# Editing a nanobody against a bacterial DUF3158 protein

The surface covered by this nanobody was a helical patch on a bacterial DUF3158 family protein. Two stretches of the target chain formed it, mixing greasy phenylalanine, methionine and leucine side chains with glutamines and charged residues.

Target sequence: MFRQYRDIFERIENVREDIRKTIFMREQLIETFNQSLGGLRLSMRLRKRSGGLLAWRNIATRSSKQRDYDLLHYRDDLGRLPQTVRNQLLQFDKQRILLNLNWSMLQHESKQLNQAAKKIEANTTVIEPMLS

Starting nanobody: QVKLQQSGGGLVQPGGSLRLSCAASESVLGSATLGWYRQAPGNQRELVATIFLDPLTTYADSVKGRFTISRDNAKNTVYLQMNNLEPGDTAVYYCNLKRPPSGGGPTDYWGQGTQVTVSS

The predicted pose of the binder on its target:
């Protein structure tokens, strides 16, 4: 609960820390996937246009028509994989979804916190000199 | 500061088993990547195994099926179970912790090293 102006800045610092953690974890998830399943024709990448969300890409496909990079877009390929590999892909996909959720929530909160802080600062700058 | 204290290792015959341990001085495993690397004389340090979020593990091709990385978060400890050891596994083994940036401190920590020798 925000009751004082300094509560906003305390939360901003916590959000910054969580953003740094999320960036690290996204990089480690990609690296771990490449080390574990890099022989597959699938890769995990950050999508520049989606604000940096983790997405799947079929390495053999260079089509610009593919807009939803969900694992299920590769359903036929998944059916040809061993059960152990399919289970590993599921675990990577679960973590991908969770990191994307965390990223999206942190970006939204950062925006709201910065907007609130800017509004308080701007109004204070105008009003405080008037009190003298 | 995170400190990594390794234990285990030693001399073993081919086909034998060893378990390496690496204890972290702080509770930092939840968002960290833990790993084991090895270095034989005259060679570059090479990746052996990593663990990042359960159950996301990786293994070098040369150790797949023989080595298992695991961790015990309650003990802040990562393990490497090495089975069916071969002379080619002879090396100094190092544990490694990679953590998110925090307070400007280091993000990459190494244990002191543990010698493993596989010899008849």
């Amino acid at each position: 609960m925000f009751r004082q102006y300094r509560d906003i800045f305390e939360r901003i610092e916590n959000v910054r820390e969580d953003i740094r953690k999320t960036i690290f974890m996204r990089e480690q998830l990609i690296e771990t996937f490449n080390q574990s399943l890099g022989g597959l024709r699938l890769s995990m990448r950050l999508r520049k246009r989606s604000g940096g969300l983790l997405a799947w890409r079929n390495i053999a496909t260079r089509s610009s028509k593919q807009r939803d990079y969900d694992l299920l877009h590769y359903r036929d390929d998944l059916g040809r994989l061993p059960q152990t590999v399919r289970n590993q892909l599921l675990q990577f996909d679960k973590q991908r979804i969770l990191l994307n959720l965390n990223w999206s929530m942190l970006q939204h909160e950062s925006k709201q916190l910065n907007q609130a802080a800017k509004k308080i600062e701007a109004n204070t700058t105008v009003i405080e000199p008037m009190l003298s | 500061q995170v400190k990594l204290q390794q234990s285990g290792g030693g001399l073993v015959q081919p086909g034998g088993s060893l378990r390496l341990s690496c204890a972290a001085s702080e509770s930092v495993l939840g968002s960290a990547t833990l790993g084991w690397y090895r270095q034989a004389p005259g060679n570059q340090r090479e990746l052996v195994a990593t663990i990042f979020l359960d159950p996301l593990t990786t293994y070098a091709d040369s150790v797949k099926g023989r080595f298992t990385i695991s961790r015990d978060n309650a003990k802040n400890t990562v393990y490497l179970q090495m089975n069916n050891l071969e002379p080619g596994d002879t090396a100094v083994y190092y544990c490694n912790l990679k953590r998110p940036p925090s307070g400007g401190g280091p993000t990459d920590y190494w244990g002191q090293g543990t010698q493993v020798t596989v010899s008849s």

Residues are numbered sequentially along each chain, not by an antibody scheme. All structures and effects on binding were computed, not measured. A script chose the edits and applied each set to the parent sequence, meaning the best design up to that point.

## 1. S31N/L56N/T57G/R99G

The binder's Ser31, in the CDR1 loop, rested on target Lys21 and Met25, and its Leu56, in CDR2, on target Gln91, Phe92 and Gln95. Binder Thr57 and CDR3's Arg99 grazed target Ser36 and Phe24, respectively. As I read the prediction, these edits were a loss for binding, and the parent sequence stayed.

The mutant could not be placed reliably on the target, so its contacts were unknown. A polar asparagine may have been a poor substitute for leucine beside the target's aromatic ring.

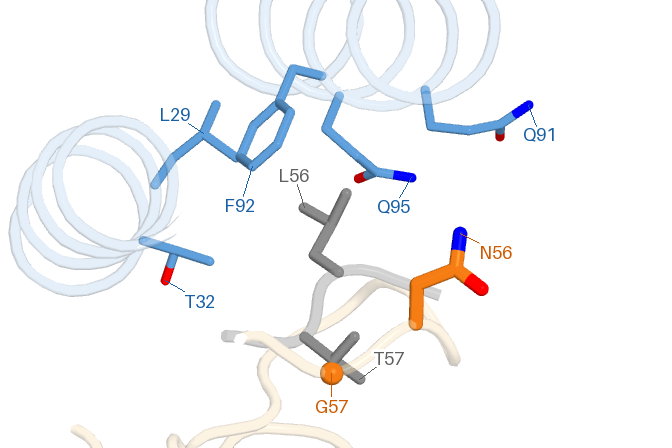
L56N/T57G laid onto the parent's pose near target Leu29, Thr32, Gln91, Phe92 and Gln95, with old side chains gray, new ones orange and target residues blue. The close-ups each come from a single predicted structure, whose polar contacts are dashed; the text goes by what most predictions agree on, which may be fewer bonds.

## 2. T33V/R99Y

Thr33, in the binder's CDR1, hydrogen-bonded to target Gln28, while binder Arg99 skimmed target Phe24. Given these edits, the nanobody was predicted to bind better, and the mutant became the parent sequence.

Val33 packed against Gln28, and Tyr99 remained peripheral. Valine has threonine's shape with a methyl replacing the hydroxyl, so packing may have been worth more than the hydrogen bond, though tyrosine could also have contributed.

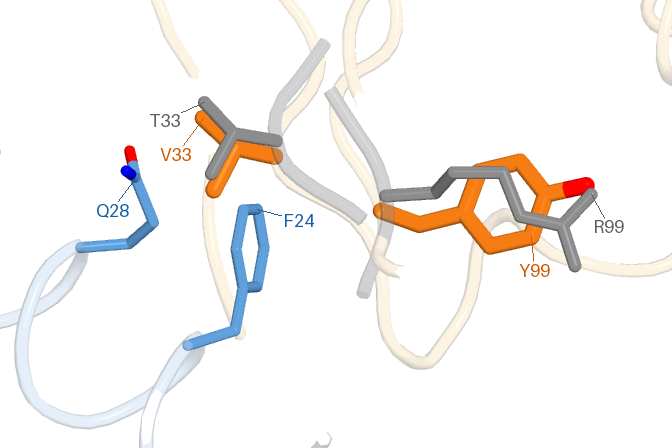
T33V/R99Y beside target Phe24 and Gln28.

## 3. P55G/L56F/S102R/P106T

In CDR2, Pro55 touched target Gln91, and Leu56 touched target Gln91 and Phe92. In CDR3, Ser102 brushed target Glu17, and Pro106 had no lasting contact. This mutant was expected to bind more avidly than the parent sequence, and replaced it.

Phe56 spanned target Leu29, Gln91, Phe92 and Gln95, and Thr106 met target Phe24, while Gly55 and Arg102 had no steady partners. The binder's framework Tyr37 gained a hydrogen bond to target Gln35. The larger ring at 56 plausibly helped by bridging both helical stretches, although it was one of four edits.

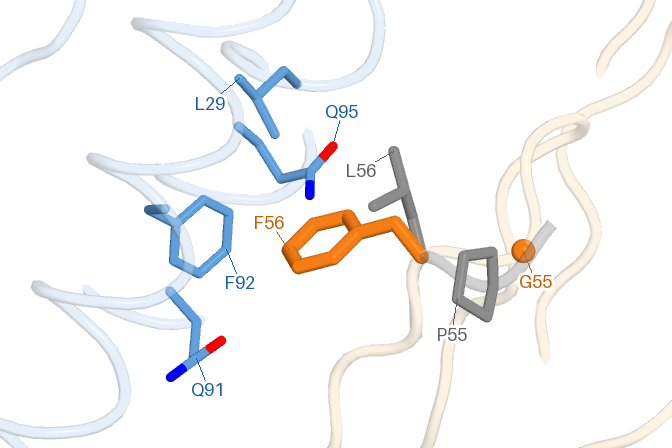
L56F/P55G near target Leu29, Gln91, Phe92 and Gln95, with the old binder laid onto the new pose.

## 4. V33I/D54L

Binder Val33 sat against target Phe24 and Gln28, and CDR2's Asp54 against target Met25. The modelled interface after these edits was plausibly less stable, so they were dropped.

Ile33 touched target Met25 and Gln28, and Leu54 reached target Gln95 and Leu98. Binder Tyr37 lost its hydrogen bond, and binder Phe56 left target Leu29. Extra bulk may have disturbed the neighboring fit.

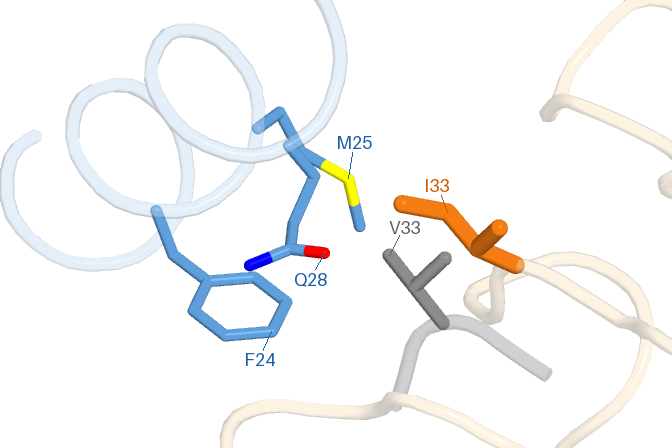
V33I beside target Phe24, Met25 and Gln28.

## 5. S31E/A32S/T107L

Binder Ser31 and Ala32 only grazed target Phe24, and CDR3's Thr107 had no regular partner. For this trio, predicted binding improved, and the mutant became the parent sequence.

The new residues were just as peripheral. Elsewhere, binder Arg102 gained a salt bridge to target Glu17, while binder Tyr59 lost a backbone hydrogen bond to target Gln88. The benefit may have been indirect.

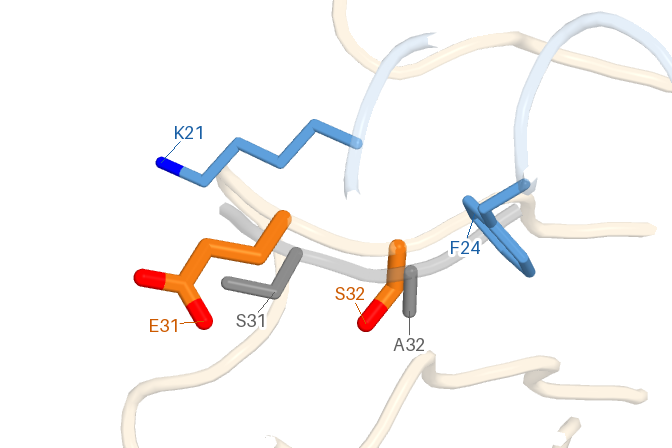
S31E/A32S near target Lys21 and Phe24.

## 6. L53V/D54Y/K98T/P101W

In CDR2, Leu53 covered target Phe24 and Met25, and Asp54 touched Met25. In CDR3, Lys98 lay against target Phe24 and Gln28, and Pro101 skimmed target Arg20. I read the computed result as a large loss for binding, and the parent sequence stood.

Val53 kept only Met25, and Tyr54 turned to target Gln95. Thr98 and Trp101 retained their predecessors' partners, but binder Pro100 lost its backbone hydrogen bond to Arg20. Reduced coverage of Phe24 was one possible cause.

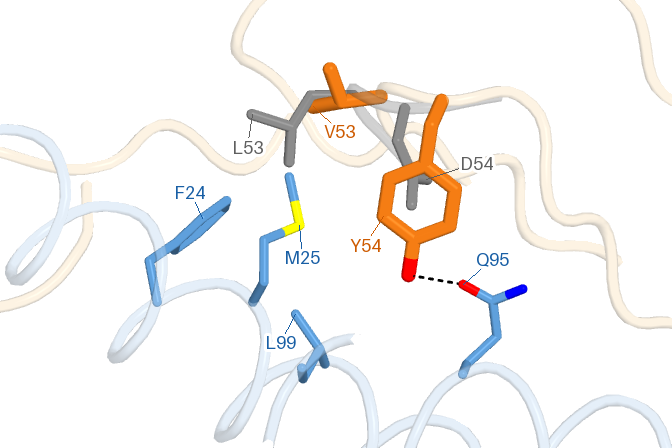
D54Y/L53V with target Phe24, Met25, Gln95 and Leu99.

## 7. E31R/K98N/Y99I

The binder's Glu31 and Tyr99 lay at the edge of target Phe24, and its Lys98 leaned on target Phe24 and Gln28. With these edits, the nanobody was predicted to bind far worse, and none was kept.

No dependable pose emerged to explain why. Both mutants that shortened Lys98 fared badly, hinting that its long carbon chain was useful, but both carried other edits.

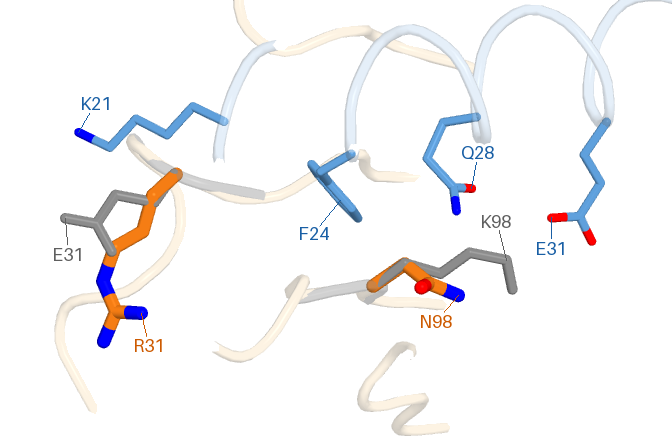
K98N/E31R laid onto the parent's pose near target Lys21, Phe24, Gln28 and Glu31.

## 8. F56L/T106R

Binder Phe56 contacted target Leu29, Gln91, Phe92 and Gln95, while binder Thr106 now only brushed target Phe24, Glu27 and Gln28. The mutant was expected to bind less avidly than the parent sequence and was set aside.

Arg106 packed against Phe24, hydrogen-bonded to Gln28 and formed a salt bridge with the target's Glu31. Leu56, however, reached only Phe92 and Gln95. The new polar contacts apparently could not make up for the missing ring.

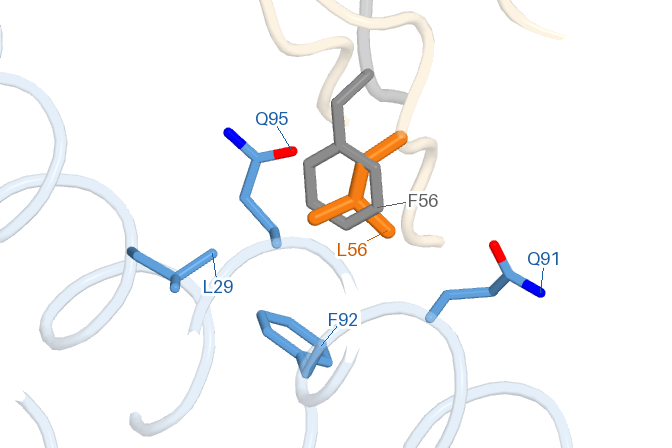
F56L against target Leu29, Gln91, Phe92 and Gln95.

## 9. S32Y/D54T

Binder Ser32 grazed target Phe24, and binder Asp54 rested on target Met25. After these edits the computed interface looked less stable, so the parent sequence remained.

Tyr32 still only grazed Phe24, and Thr54 scarcely reached target Gln95. Binder Leu53 also lost Met25, although binder Phe52 picked it up. Aspartate may have helped position CDR2.

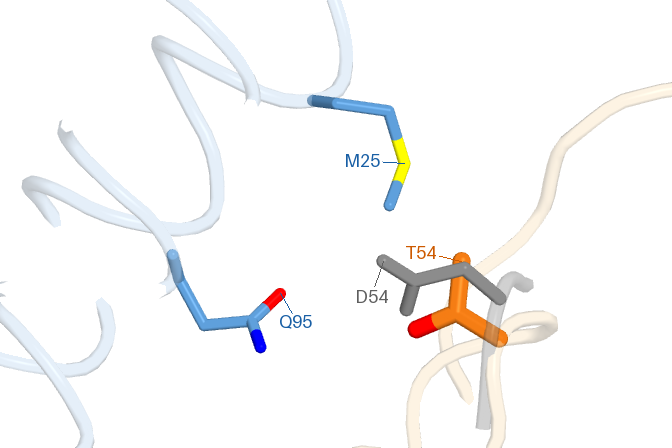
D54T near target Met25 and Gln95.

## 10. T57I/P100M

Binder Thr57 had no persistent contact. Pro100, in CDR3, packed against target Phe24 and made a backbone hydrogen bond to target Arg20. Here predicted binding improved, and both edits entered the parent sequence.

Met100 kept Phe24 but gave up the hydrogen bond, and Ile57 found no steady partner. Binder Phe52 gained target Met25, and binder Leu53 gained target Lys21. Flexible methionine may have let the interface settle better, even though binder Glu31 came close to the like charge of target Glu17.

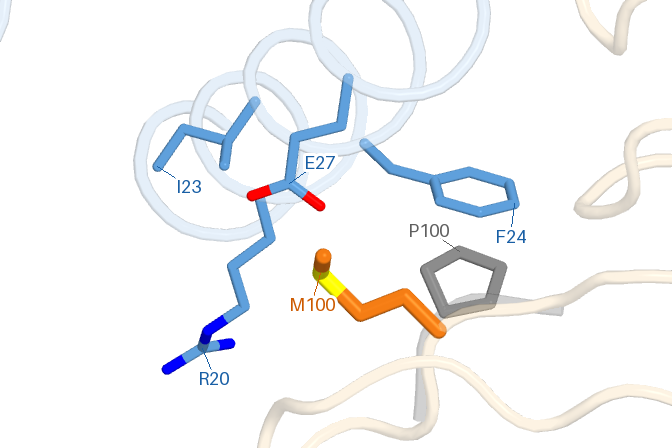
P100M with target Arg20, Ile23, Phe24 and Glu27.

## 11. L53I/M100P

Binder Leu53 touched target Lys21, Phe24 and Met25, and binder Met100 shared Phe24. To my eye, the prediction was a loss for binding, and the parent sequence was retained.

Pro100 recovered its backbone bond to target Arg20, and binder Pro101 added another, but Ile53 missed Lys21. Side-chain fit seemed to matter more than extra hydrogen bonds, though either edit could have been responsible.

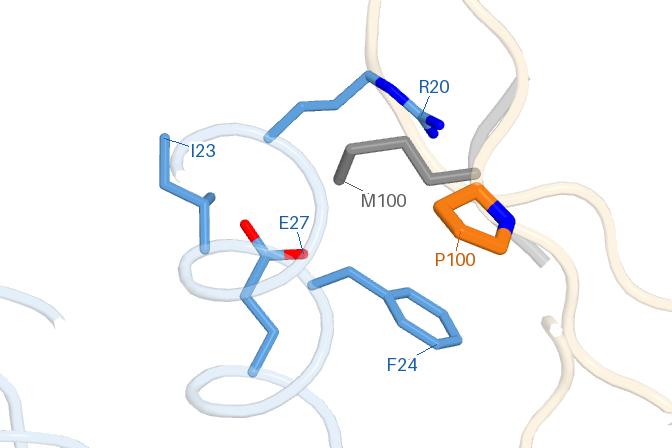
M100P with target Arg20, Ile23, Phe24 and Glu27.

## 12. F56L/Y99T

Binder Phe56 bridged target Leu29 and the patch around target Phe92, while binder Tyr99 skimmed target Phe24. Given this pair, the nanobody was predicted to bind far worse, so both were discarded.

Leu56 kept target Gln91, Phe92 and Gln95 but missed Leu29, and Thr99 stayed marginal. These modest changes did not fully explain so large a drop. Tyrosine may have supported the shape of CDR3.

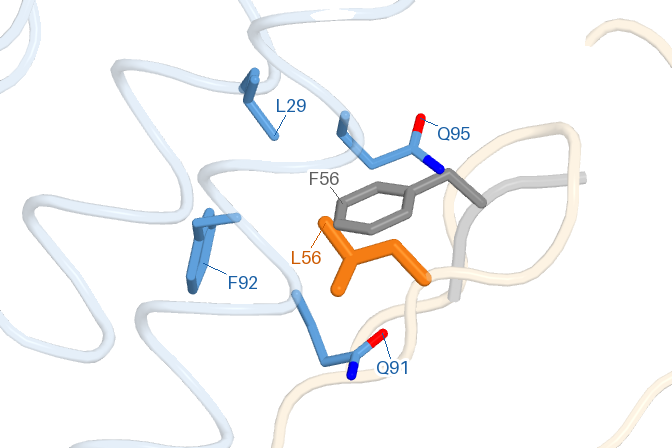
F56L beside target Leu29, Gln91, Phe92 and Gln95.

## 13. T50N/L53I/Y59K/T106V

In CDR2, Thr50 brushed target Thr32, Leu53 covered target Lys21, Phe24 and Met25, and Tyr59's backbone hydrogen-bonded to target Gln88. Binder Thr106 lightly touched target Phe24, Glu27 and Gln28. This mutant was expected to bind less avidly than the parent sequence and went no further.

Asn50 hydrogen-bonded to Thr32, Lys59 kept the backbone bond, and Val106 packed against Phe24. Ile53 again missed Lys21, suggesting that branching close to the backbone suited that position poorly.

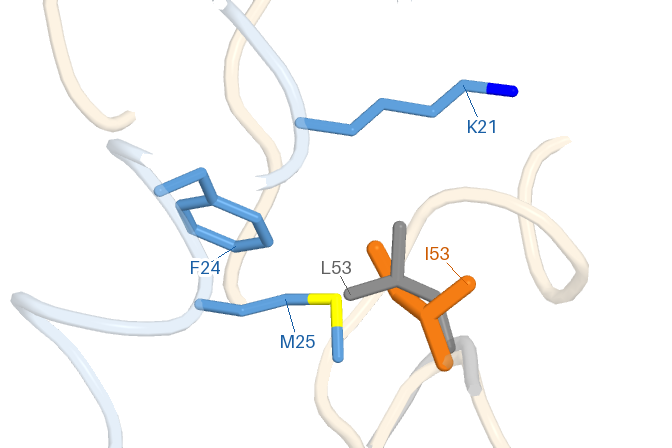
L53I against target Lys21, Phe24 and Met25.

## 14. S32Y/V33L/F56L/T106M

Binder Ser32 and Thr106 bordered target Phe24. Binder Val33 met target Phe24 and Gln28, and binder Phe56 linked the two helical stretches. The modelled interface afterward appeared far less stable, and the parent sequence stayed.

The nanobody shifted on the target. Met106 reached Phe24, but Tyr32 and Leu33 lost it, and Leu56 again missed target Leu29. As with isoleucine earlier, a residue larger than valine may have fitted poorly at 33.

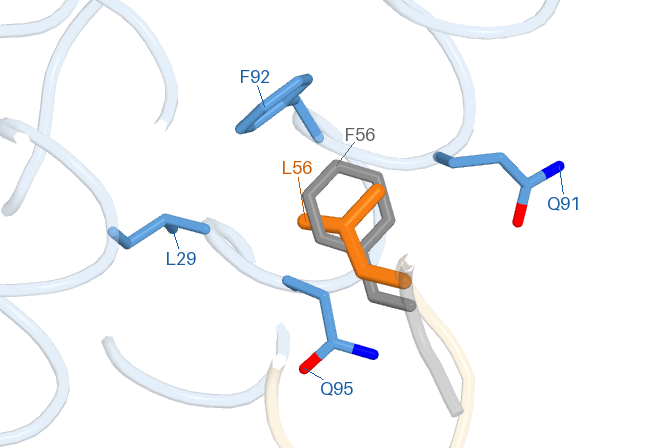
F56L near target Leu29, Gln91, Phe92 and Gln95, with the old binder laid onto the new pose.

## 15. S32A/F52V/F56I

Binder Phe52 lay across target Met25, Gln28, Leu29 and Thr32. Binder Phe56 shared Leu29 and covered the target's Phe92 patch, while binder Ser32 grazed target Phe24. For these edits, predicted binding worsened sharply, and they were dropped.

The pose moved, and Ala32 had no steady contact. Val52 kept only Gln28 and Thr32, and Ile56 also lost Leu29. Removing both rings probably left that hydrophobic spot poorly covered.

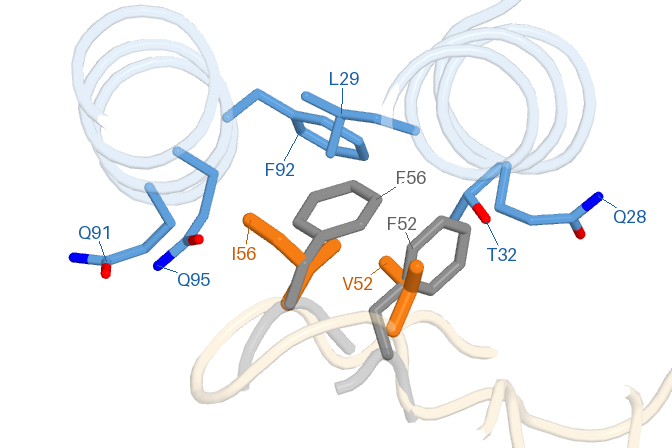
F56I/F52V near target Gln28, Leu29, Thr32, Gln91, Phe92 and Gln95, with the old binder laid onto the new pose.

## 16. D54E/Y59D/R102W

Binder Asp54 touched target Met25 and hydrogen-bonded to target Gln95. Binder Tyr59 held target Gln88 through its backbone, and binder Arg102 skimmed target Arg20. I saw a large predicted loss for binding here, leaving the parent sequence unchanged.

Trp102 rested on target Glu17 and Asp59 kept the backbone bond, but Glu54 lost both partners. Because glutamate preserves the charge, aspartate's length may have mattered.

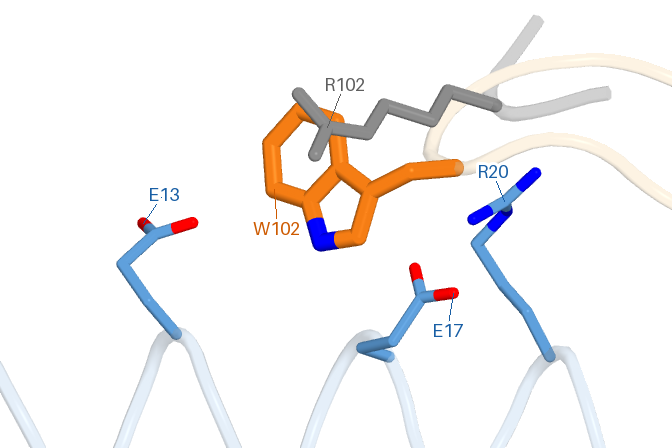
R102W near target Glu13, Glu17 and Arg20.

## 17. F56S/Y59Q

Binder Phe56 touched target Leu29, Gln91, Phe92 and Gln95, and binder Tyr59 had its backbone bond to target Gln88. With these edits, the nanobody was predicted to bind far worse, and neither was kept.

Gln59 preserved the bond, but Ser56 reached only Gln95. Small, polar serine presumably could not replace the ring's broad hydrophobic face.

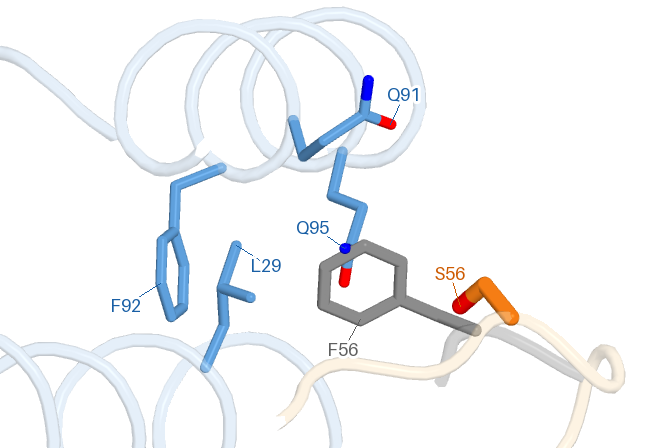
F56S beside target Leu29, Gln91, Phe92 and Gln95.

## What this target wants from a binder

The best design was mutant 10, predicted to bind far better than the starting nanobody. It accumulated T33V/R99Y, P55G/L56F/S102R/P106T, S31E/A32S/T107L and T57I/P100M.

Final nanobody: QVKLQQSGGGLVQPGGSLRLSCAASESVLGESVLGWYRQAPGNQRELVATIFLDGFITYADSVKGRFTISRDNAKNTVYLQMNNLEPGDTAVYYCNLKYMPRGGGTLDYWGQGTQVTVSS

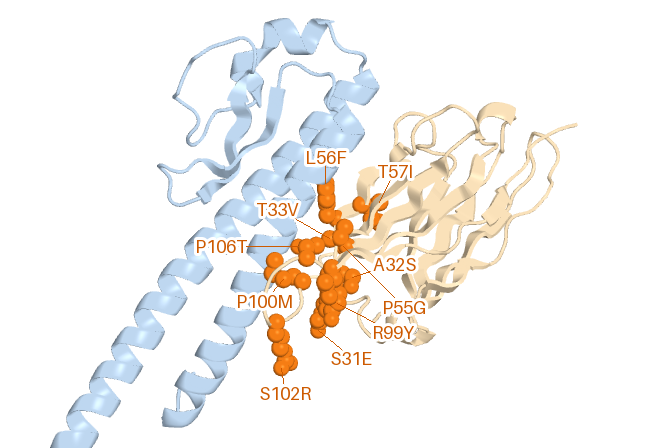
The final complex, with the target pale blue, the binder pale orange and side chains that differ from the start as orange spheres.

Because edits always came in groups, the preferences at single positions are inferences. The predictions favored a hydrophobic center built on CDR2: Phe52 and Phe56 sharing target Leu29, Phe56 extending to target Phe92, and Leu53 covering target Lys21, Phe24 and Met25. Around Phe24, they favored a compact Val33, a long Lys98 and a flexible Met100 on the binder, with its Tyr99 nearby.

Polar contacts completed the modelled interface. Binder Asp54, Tyr37, Asp61 and the Tyr59 backbone hydrogen-bonded to target Gln95, Gln35, Thr84 and Gln88, respectively.

The predictions went against mutants that removed the binder's rings at 52, 56, 59 or 99, put valine or isoleucine at 53, enlarged Val33, shortened Lys98 or replaced Asp54. They generally favored keeping the target's hydrophobic patch covered over adding hydrogen bonds or salt bridges at its edge.